Target, a DUF982 domain-containing protein from Hyphomicrobiales: MMDNKPFETPVVVELGHVGKYRQIRSAQEAAECLMTVWPLNRGPRHRDALDTCLKVLEGYRSTADARRALIEAARESEVLVPDDRLSDDRLH

Starting nanobody (VHH): EVQVVESGGGLVQPGGSLRLSCAASGFSISDKNAYLGWYRQAPGNQHERVAIIFSSGLTDYPDSVKGRFTISRDNAKNTGYLQMNSLKSEDTAVYYCAAIDFSGRIRRYWGQGTQVTVSS

Backbone model:
Amino acid sequence: MMDNKPFETPVVVELGHVGKYRQIRSAQEAAECLMTVWPLNRGPRHRDALDTCLKVLEGYRSTADARRALIEAARESEVLVPDDRLSDDRLH
Amino acid sequence: EVQVVESGGGLVQPGGSLRLSCAASGFSISDKNAYLGWYRQAPGNQHERVAIIFSSGLTDYPDSVKGRFTISRDNAKNTGYLQMNSLKSEDTAVYYCAAIDFSGRIRRYWGQGTQVTVSS
């Protein structure tokens, strides 16, 4: 079996407090976030993301699939941090 | 050596109940970098996850069994359980317990399986 490789690029979300960013670097981290700290304004993308992350941990799906599903769940719950905001925050 | 051993399968009528056990050895089911899961496989199909429990105690189920199946564990006995209620013929399968360790390389430790048959 292949190693549990991280996402090619982390998904950054703003969970809990404004300005509190979290980098989600793998399917395992994603599953934990989706199950523990995800906002109440969730929908079908949340279920899809959790299922996909678990399938990655089971060796059935790719990390790229989980990353894409997680981004959609983060958009749905309005916690996705866009790349342009990350570039501004990280340059300094 | 990590091992998981299932027990509790059998023949049951539709609407009946069964409780499966998963005795683990060689690792702690409360390890934060692992989870315990129940999977099933009917002939000709890929395995299907039916329950998981993380070390934190958080659980998840697919819609096909939600409300009917309950995963639990006893950390002192290092044993996981699957309570299956309101069984249907489509639940007939070999049920596997799995420990999944993701502290480094993903390692999956499967039991030998226990047959559950739901039939009149």

The site centered on a helical target surface, where nonpolar M35, L50, L54 and L57 lay beside charged R47, D51 and E58. In the starting binder, Y35, I52, F54, L58 and I106 covered the nonpolar patch. Binder R49 formed salt bridges with target D51 and E58, binder Y39 hydrogen-bonded to target E58, and binder D60 paired with target R47. Numbering is sequential along each chain and follows no antibody scheme. All structures and binding outcomes here were computed, and none was measured.

Trial 1, R108K in CDR3, had a positive predicted effect. Arginine had rested against target M1 and E58. Lysine gave up M1, stayed against E58, and hydrogen-bonded to the E58 backbone and target Y60. Its compact amine may have suited these acceptors better, although other contacts also appeared, including a bond from the binder K32 backbone to target Q28. The mutation was carried forward.

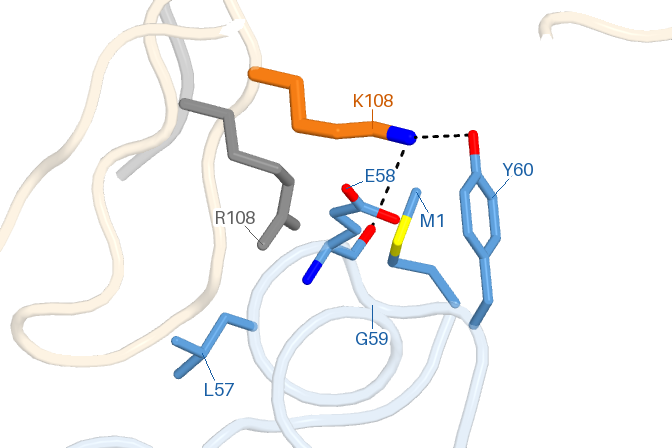
R108K is shown with target M1, E58 and Y60, with the old side chain gray, the new one orange and target residues blue. The close-ups each come from a single predicted structure, whose polar contacts are dashed; the text follows the consensus of the predictions, so the two can differ.

In trial 2, the predicted effect of F54Y in CDR2 was strongly negative. Phenylalanine had nestled among target A31, M35, L54 and L57, a nonpolar setting that probably accommodated an added hydroxyl poorly. The variant could not be placed reliably on the target, so its contacts were unknown.

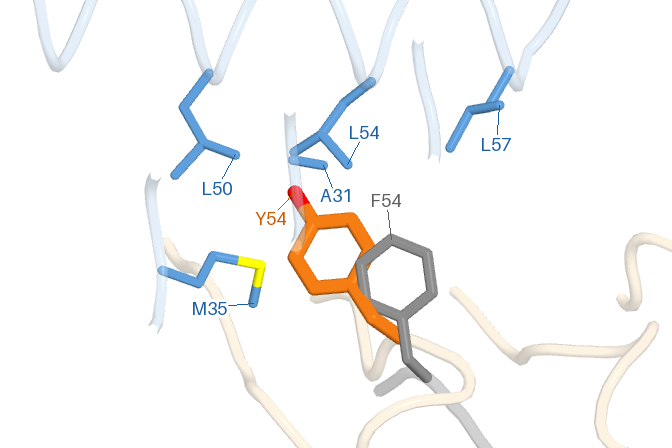
F54Y is overlaid on the earlier design's pose, with target A31, M35, L54 and L57.

Trial 3 introduced I106S in CDR3, and the predicted effect was positive. Isoleucine had touched target N4, L57, E58 and G59, whereas serine hydrogen-bonded to target K5 and the L57 backbone. Binder N33 and the G104 backbone gained bonds to target N4 and K5, respectively, and binder K108 gained a salt bridge to target E58, while the binder K32 bond disappeared. A small polar residue apparently let the loop settle against the target. R108K+I106S became the best design so far.

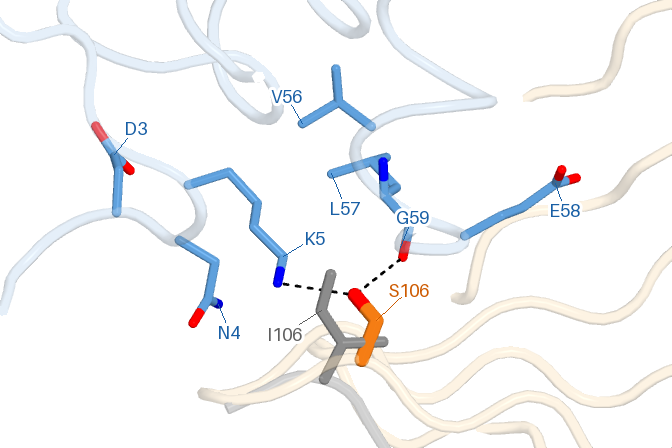
I106S is shown with target N4, K5, L57, E58 and G59.

Y61W in CDR2, trial 4, gave a negative predicted effect. Both residues made the same backbone hydrogen bond to target R47, and binder K66 was no longer near that like charge. These contacts did not explain the decline.

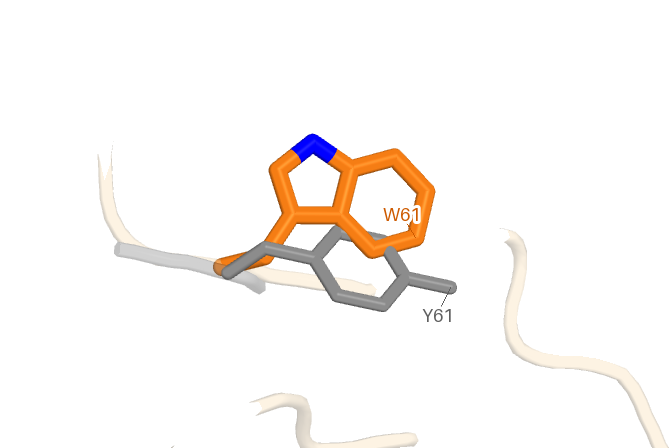
Y61W is shown, with no target residue close enough to draw.

For F102T in CDR3, trial 5, the predicted effect was negative. The ring had spanned target N4, Q28 and L57. Threonine kept L57 and hydrogen-bonded to N4 but lost Q28, and binder Y35 and K108 lost a hydrogen bond and a salt bridge, respectively, to target E58. The new bond seemingly could not replace the ring's broad coverage.

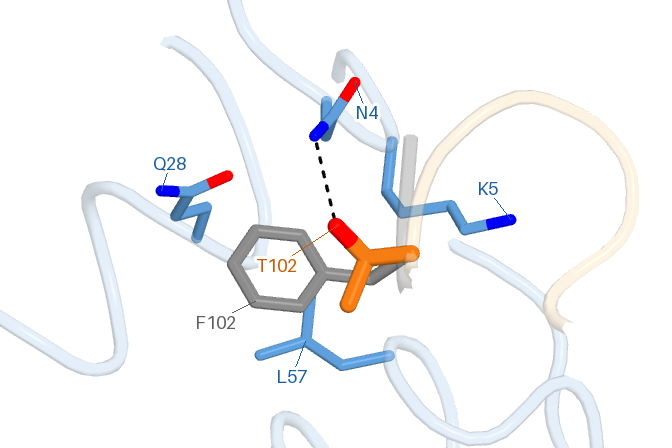
F102T is shown with target N4, Q28 and L57.

Trial 6, I100V in CDR3, was predicted to be neutral. Valine lay against target E58 as isoleucine had, and binder Y35 added contacts with target L54 and E58. A slightly smaller branched side chain appeared adequate, but I100 was retained.

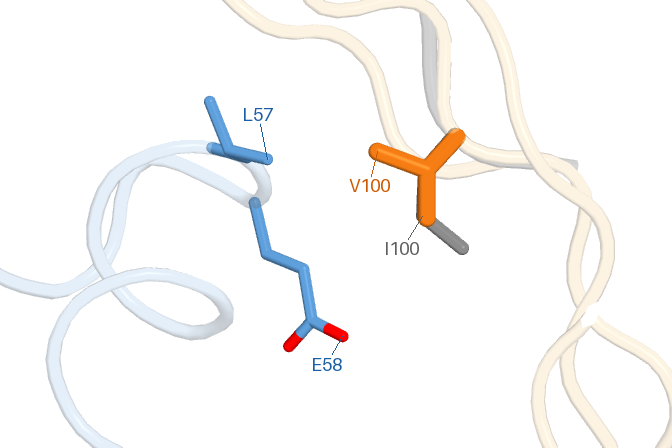
I100V is shown with target L57 and E58.

Trial 7 repeated F54Y, now on R108K+I106S, with a negative predicted effect. Tyrosine stayed against target M35 and hydrogen-bonded to target E32, but left target L54 and L57. Satisfying the hydroxyl may have drawn the ring off the leucines, consistent with a preference for a nonpolar ring in both backgrounds.

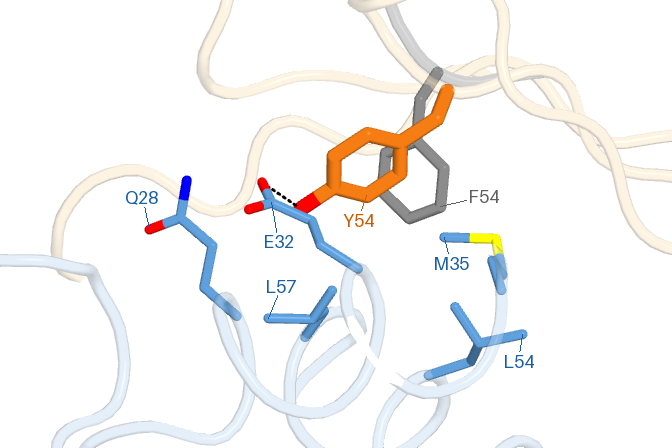
F54Y is shown with target E32, M35, L54 and L57.

The predicted effect of S106N, trial 8, was negative. Asparagine preserved the bond to target K5 and touched target G59, but lost serine's bond to the target L57 backbone. The binder G104 bond and K108 salt bridge also vanished, suggesting that the larger amide disturbed the loop's fit.

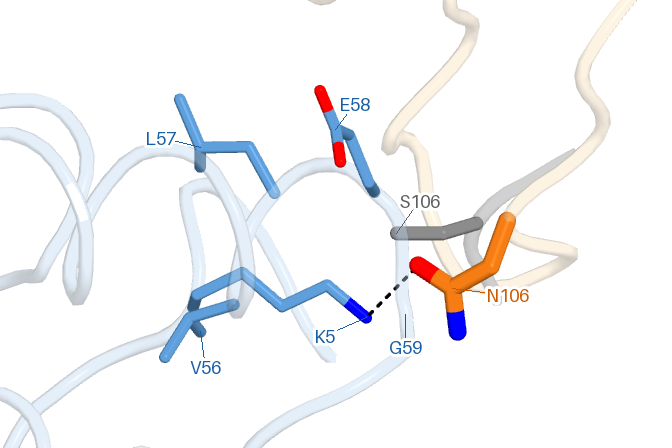
S106N is shown with target K5, L57, E58 and G59.

Trial 9 made L58Y in CDR2, for a negative predicted effect. Leucine had covered target M35 and T36, while tyrosine reached only T36, and binder R49 lost its salt bridge to target E58. The aliphatic side chain probably fitted the methionine better.

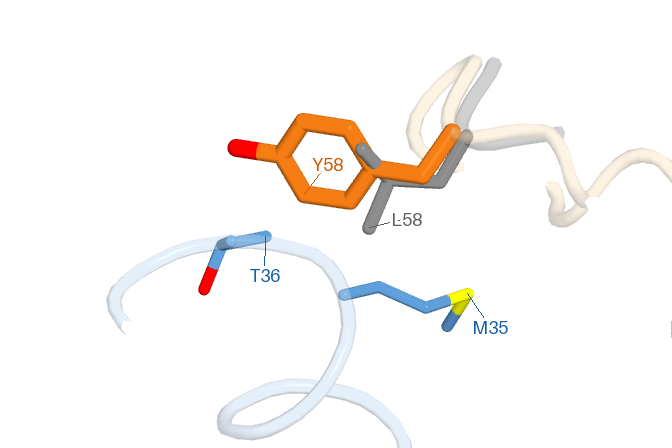
Binder L58Y is shown with target M35 and T36.

With S106Q in trial 10, the predicted effect was again negative. Glutamine kept both of serine's hydrogen-bond partners and added contact with target E58 and G59, and the binder K32 bond returned. As with asparagine, however, the binder G104 bond and K108 salt bridge were lost. Serine's advantage therefore seemed to depend on small size as well as polarity.

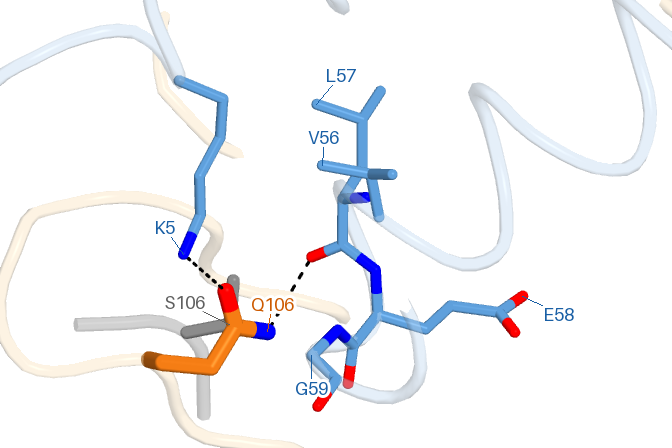
S106Q is shown with target K5, L57, E58 and G59.

S103G in CDR3, trial 11, had essentially no predicted effect and was not kept. Serine and glycine each only grazed target N4, so the side chain probably contributed little.

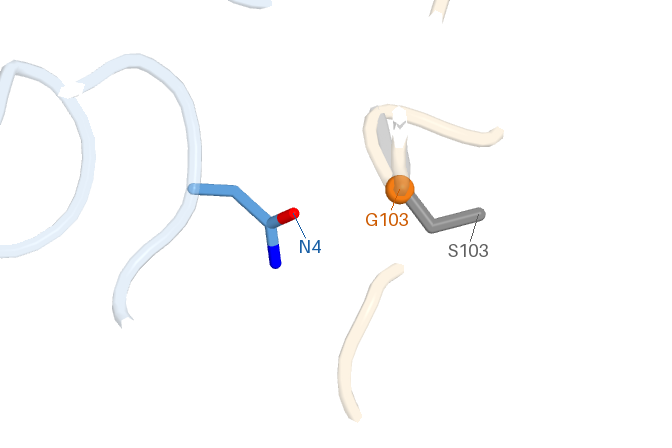
S103G is shown with target N4.

Trial 12, I100N, produced a large negative predicted effect. Asparagine lost isoleucine's contact with target E58 and scarcely reached target N4, and the binder shifted on the target. Binder N33 and F102 lost their interactions with target N4, as did binder Y35 its bond to target E58. Given that valine was tolerated, a nonpolar residue here may have supported the surrounding loops.

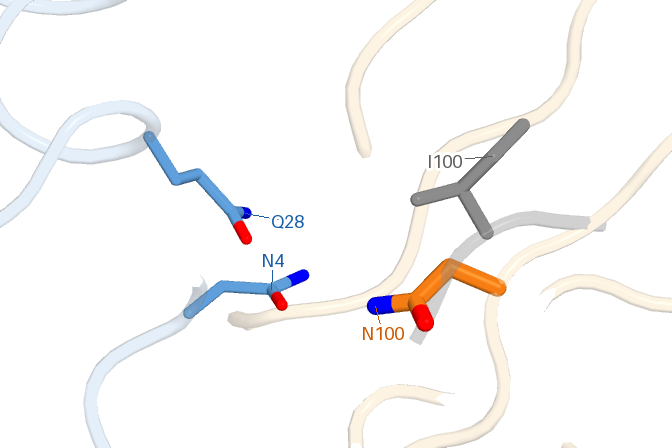
I100N is shown with target N4 and Q28, with the old binder overlaid on the new pose.

In trial 13, D60Q in CDR2 had a negative predicted effect. Glutamine remained against target L50 but could not form aspartate's salt bridge with target R47. That pairing apparently outweighed any relief from removing a negative charge near target D51.

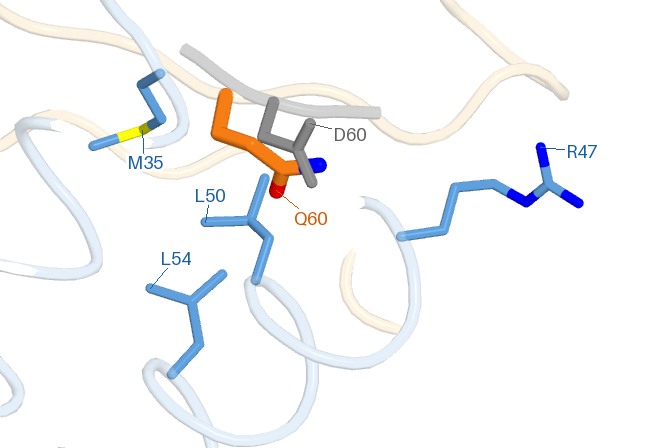
D60Q is shown with target R47 and L50.

The predicted effect of I100R, trial 14, was strongly negative. Isoleucine had lain against target E58, but despite arginine's opposite charge to that residue, no dependable arrangement of the complex emerged. A long charged side chain presumably did not suit a position that had accepted only compact nonpolar ones.

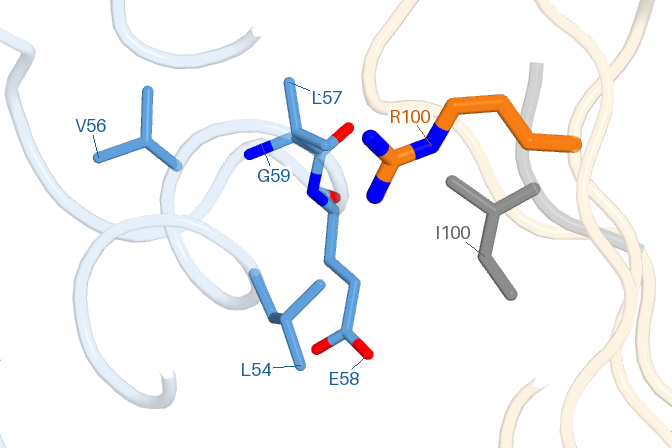
I100R is overlaid on the earlier design's pose, with target L54, L57 and E58.

Trial 15 made Y35F in CDR1, with a positive predicted effect. Tyrosine had contacted target L57 and hydrogen-bonded to target E58 and the L54 backbone. Phenylalanine lay against L57 and E58 without those bonds, and binder K108 lost its packing and salt bridge with target E58. The contacts alone did not explain the gain, although burying the hydroxyl may have cost more than its bonds returned. Y35F+I106S+R108K became the best design so far.

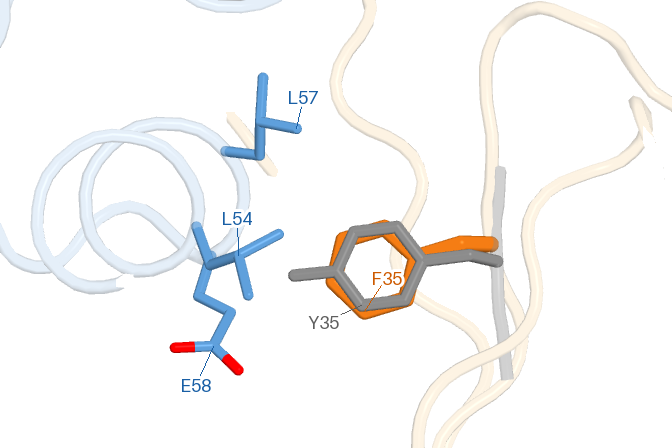
Y35F is shown with target L54, L57 and E58.

For R105D in CDR3, trial 16, the predicted effect was neutral, and R105 stayed. Either residue made only glancing contact with target K5, which may be why reversing the charge mattered so little.

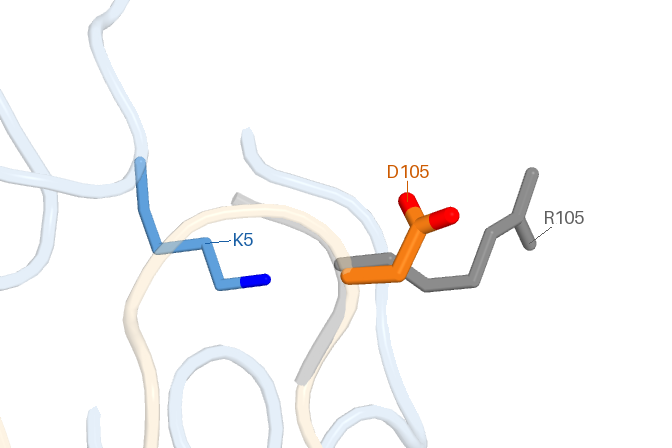
R105D is shown with target K5.

Y61D, trial 17, had a negative predicted effect. Tyrosine and aspartate both merely brushed target R47, leaving the result unexplained by contacts. Since tryptophan also fared worse, tyrosine may have served the nanobody's own structure.

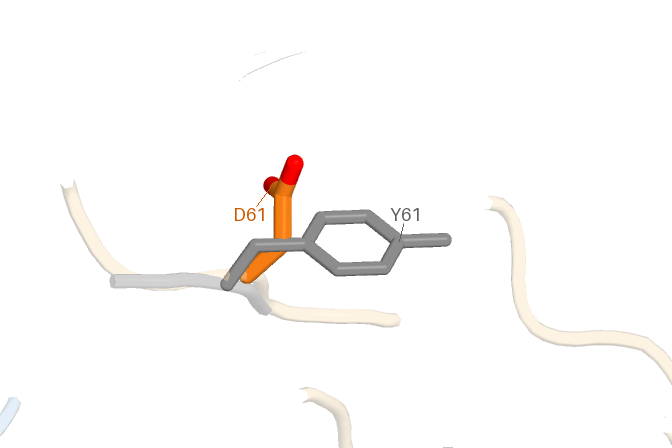
Y61D is shown, with no target residue close enough to draw.

The best design overall was Y35F+I106S+R108K, with a large positive predicted effect relative to the start and a confidently modelled interface: EVQVVESGGGLVQPGGSLRLSCAASGFSISDKNAFLGWYRQAPGNQHERVAIIFSSGLTDYPDSVKGRFTISRDNAKNTGYLQMNSLKSEDTAVYYCAAIDFSGRSRKYWGQGTQVTVSS

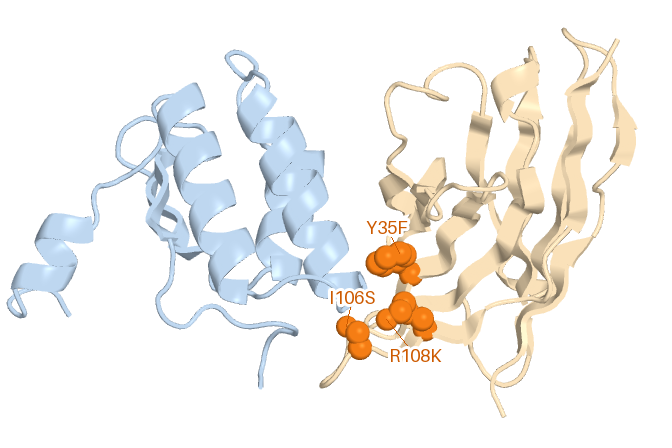
The final complex is shown with the target pale blue, the binder pale orange and side chains that differ from the start as orange spheres.

Overall, the predictions favored nonpolar binder residues over target M35, L54 and L57: phenylalanine at 35, 54 and 102 and leucine at 58, supported by isoleucine or valine at 100. Around this core, they favored serine at 106 for target K5 and the L57 backbone, lysine at 108 for the target E58 backbone and Y60, and aspartate at 60 for target R47. Binder N33, Y39, R49 and I52 also contributed contacts but were never varied. Binder positions 103 and 105 tolerated the mutations tried, whereas Y61 was best left alone. The predictions disfavored ring hydroxyls at 35 and 54, tyrosine at 58, threonine at 102, larger residues at 106, loss of the charge at 60 and, especially, polar or charged side chains at 100.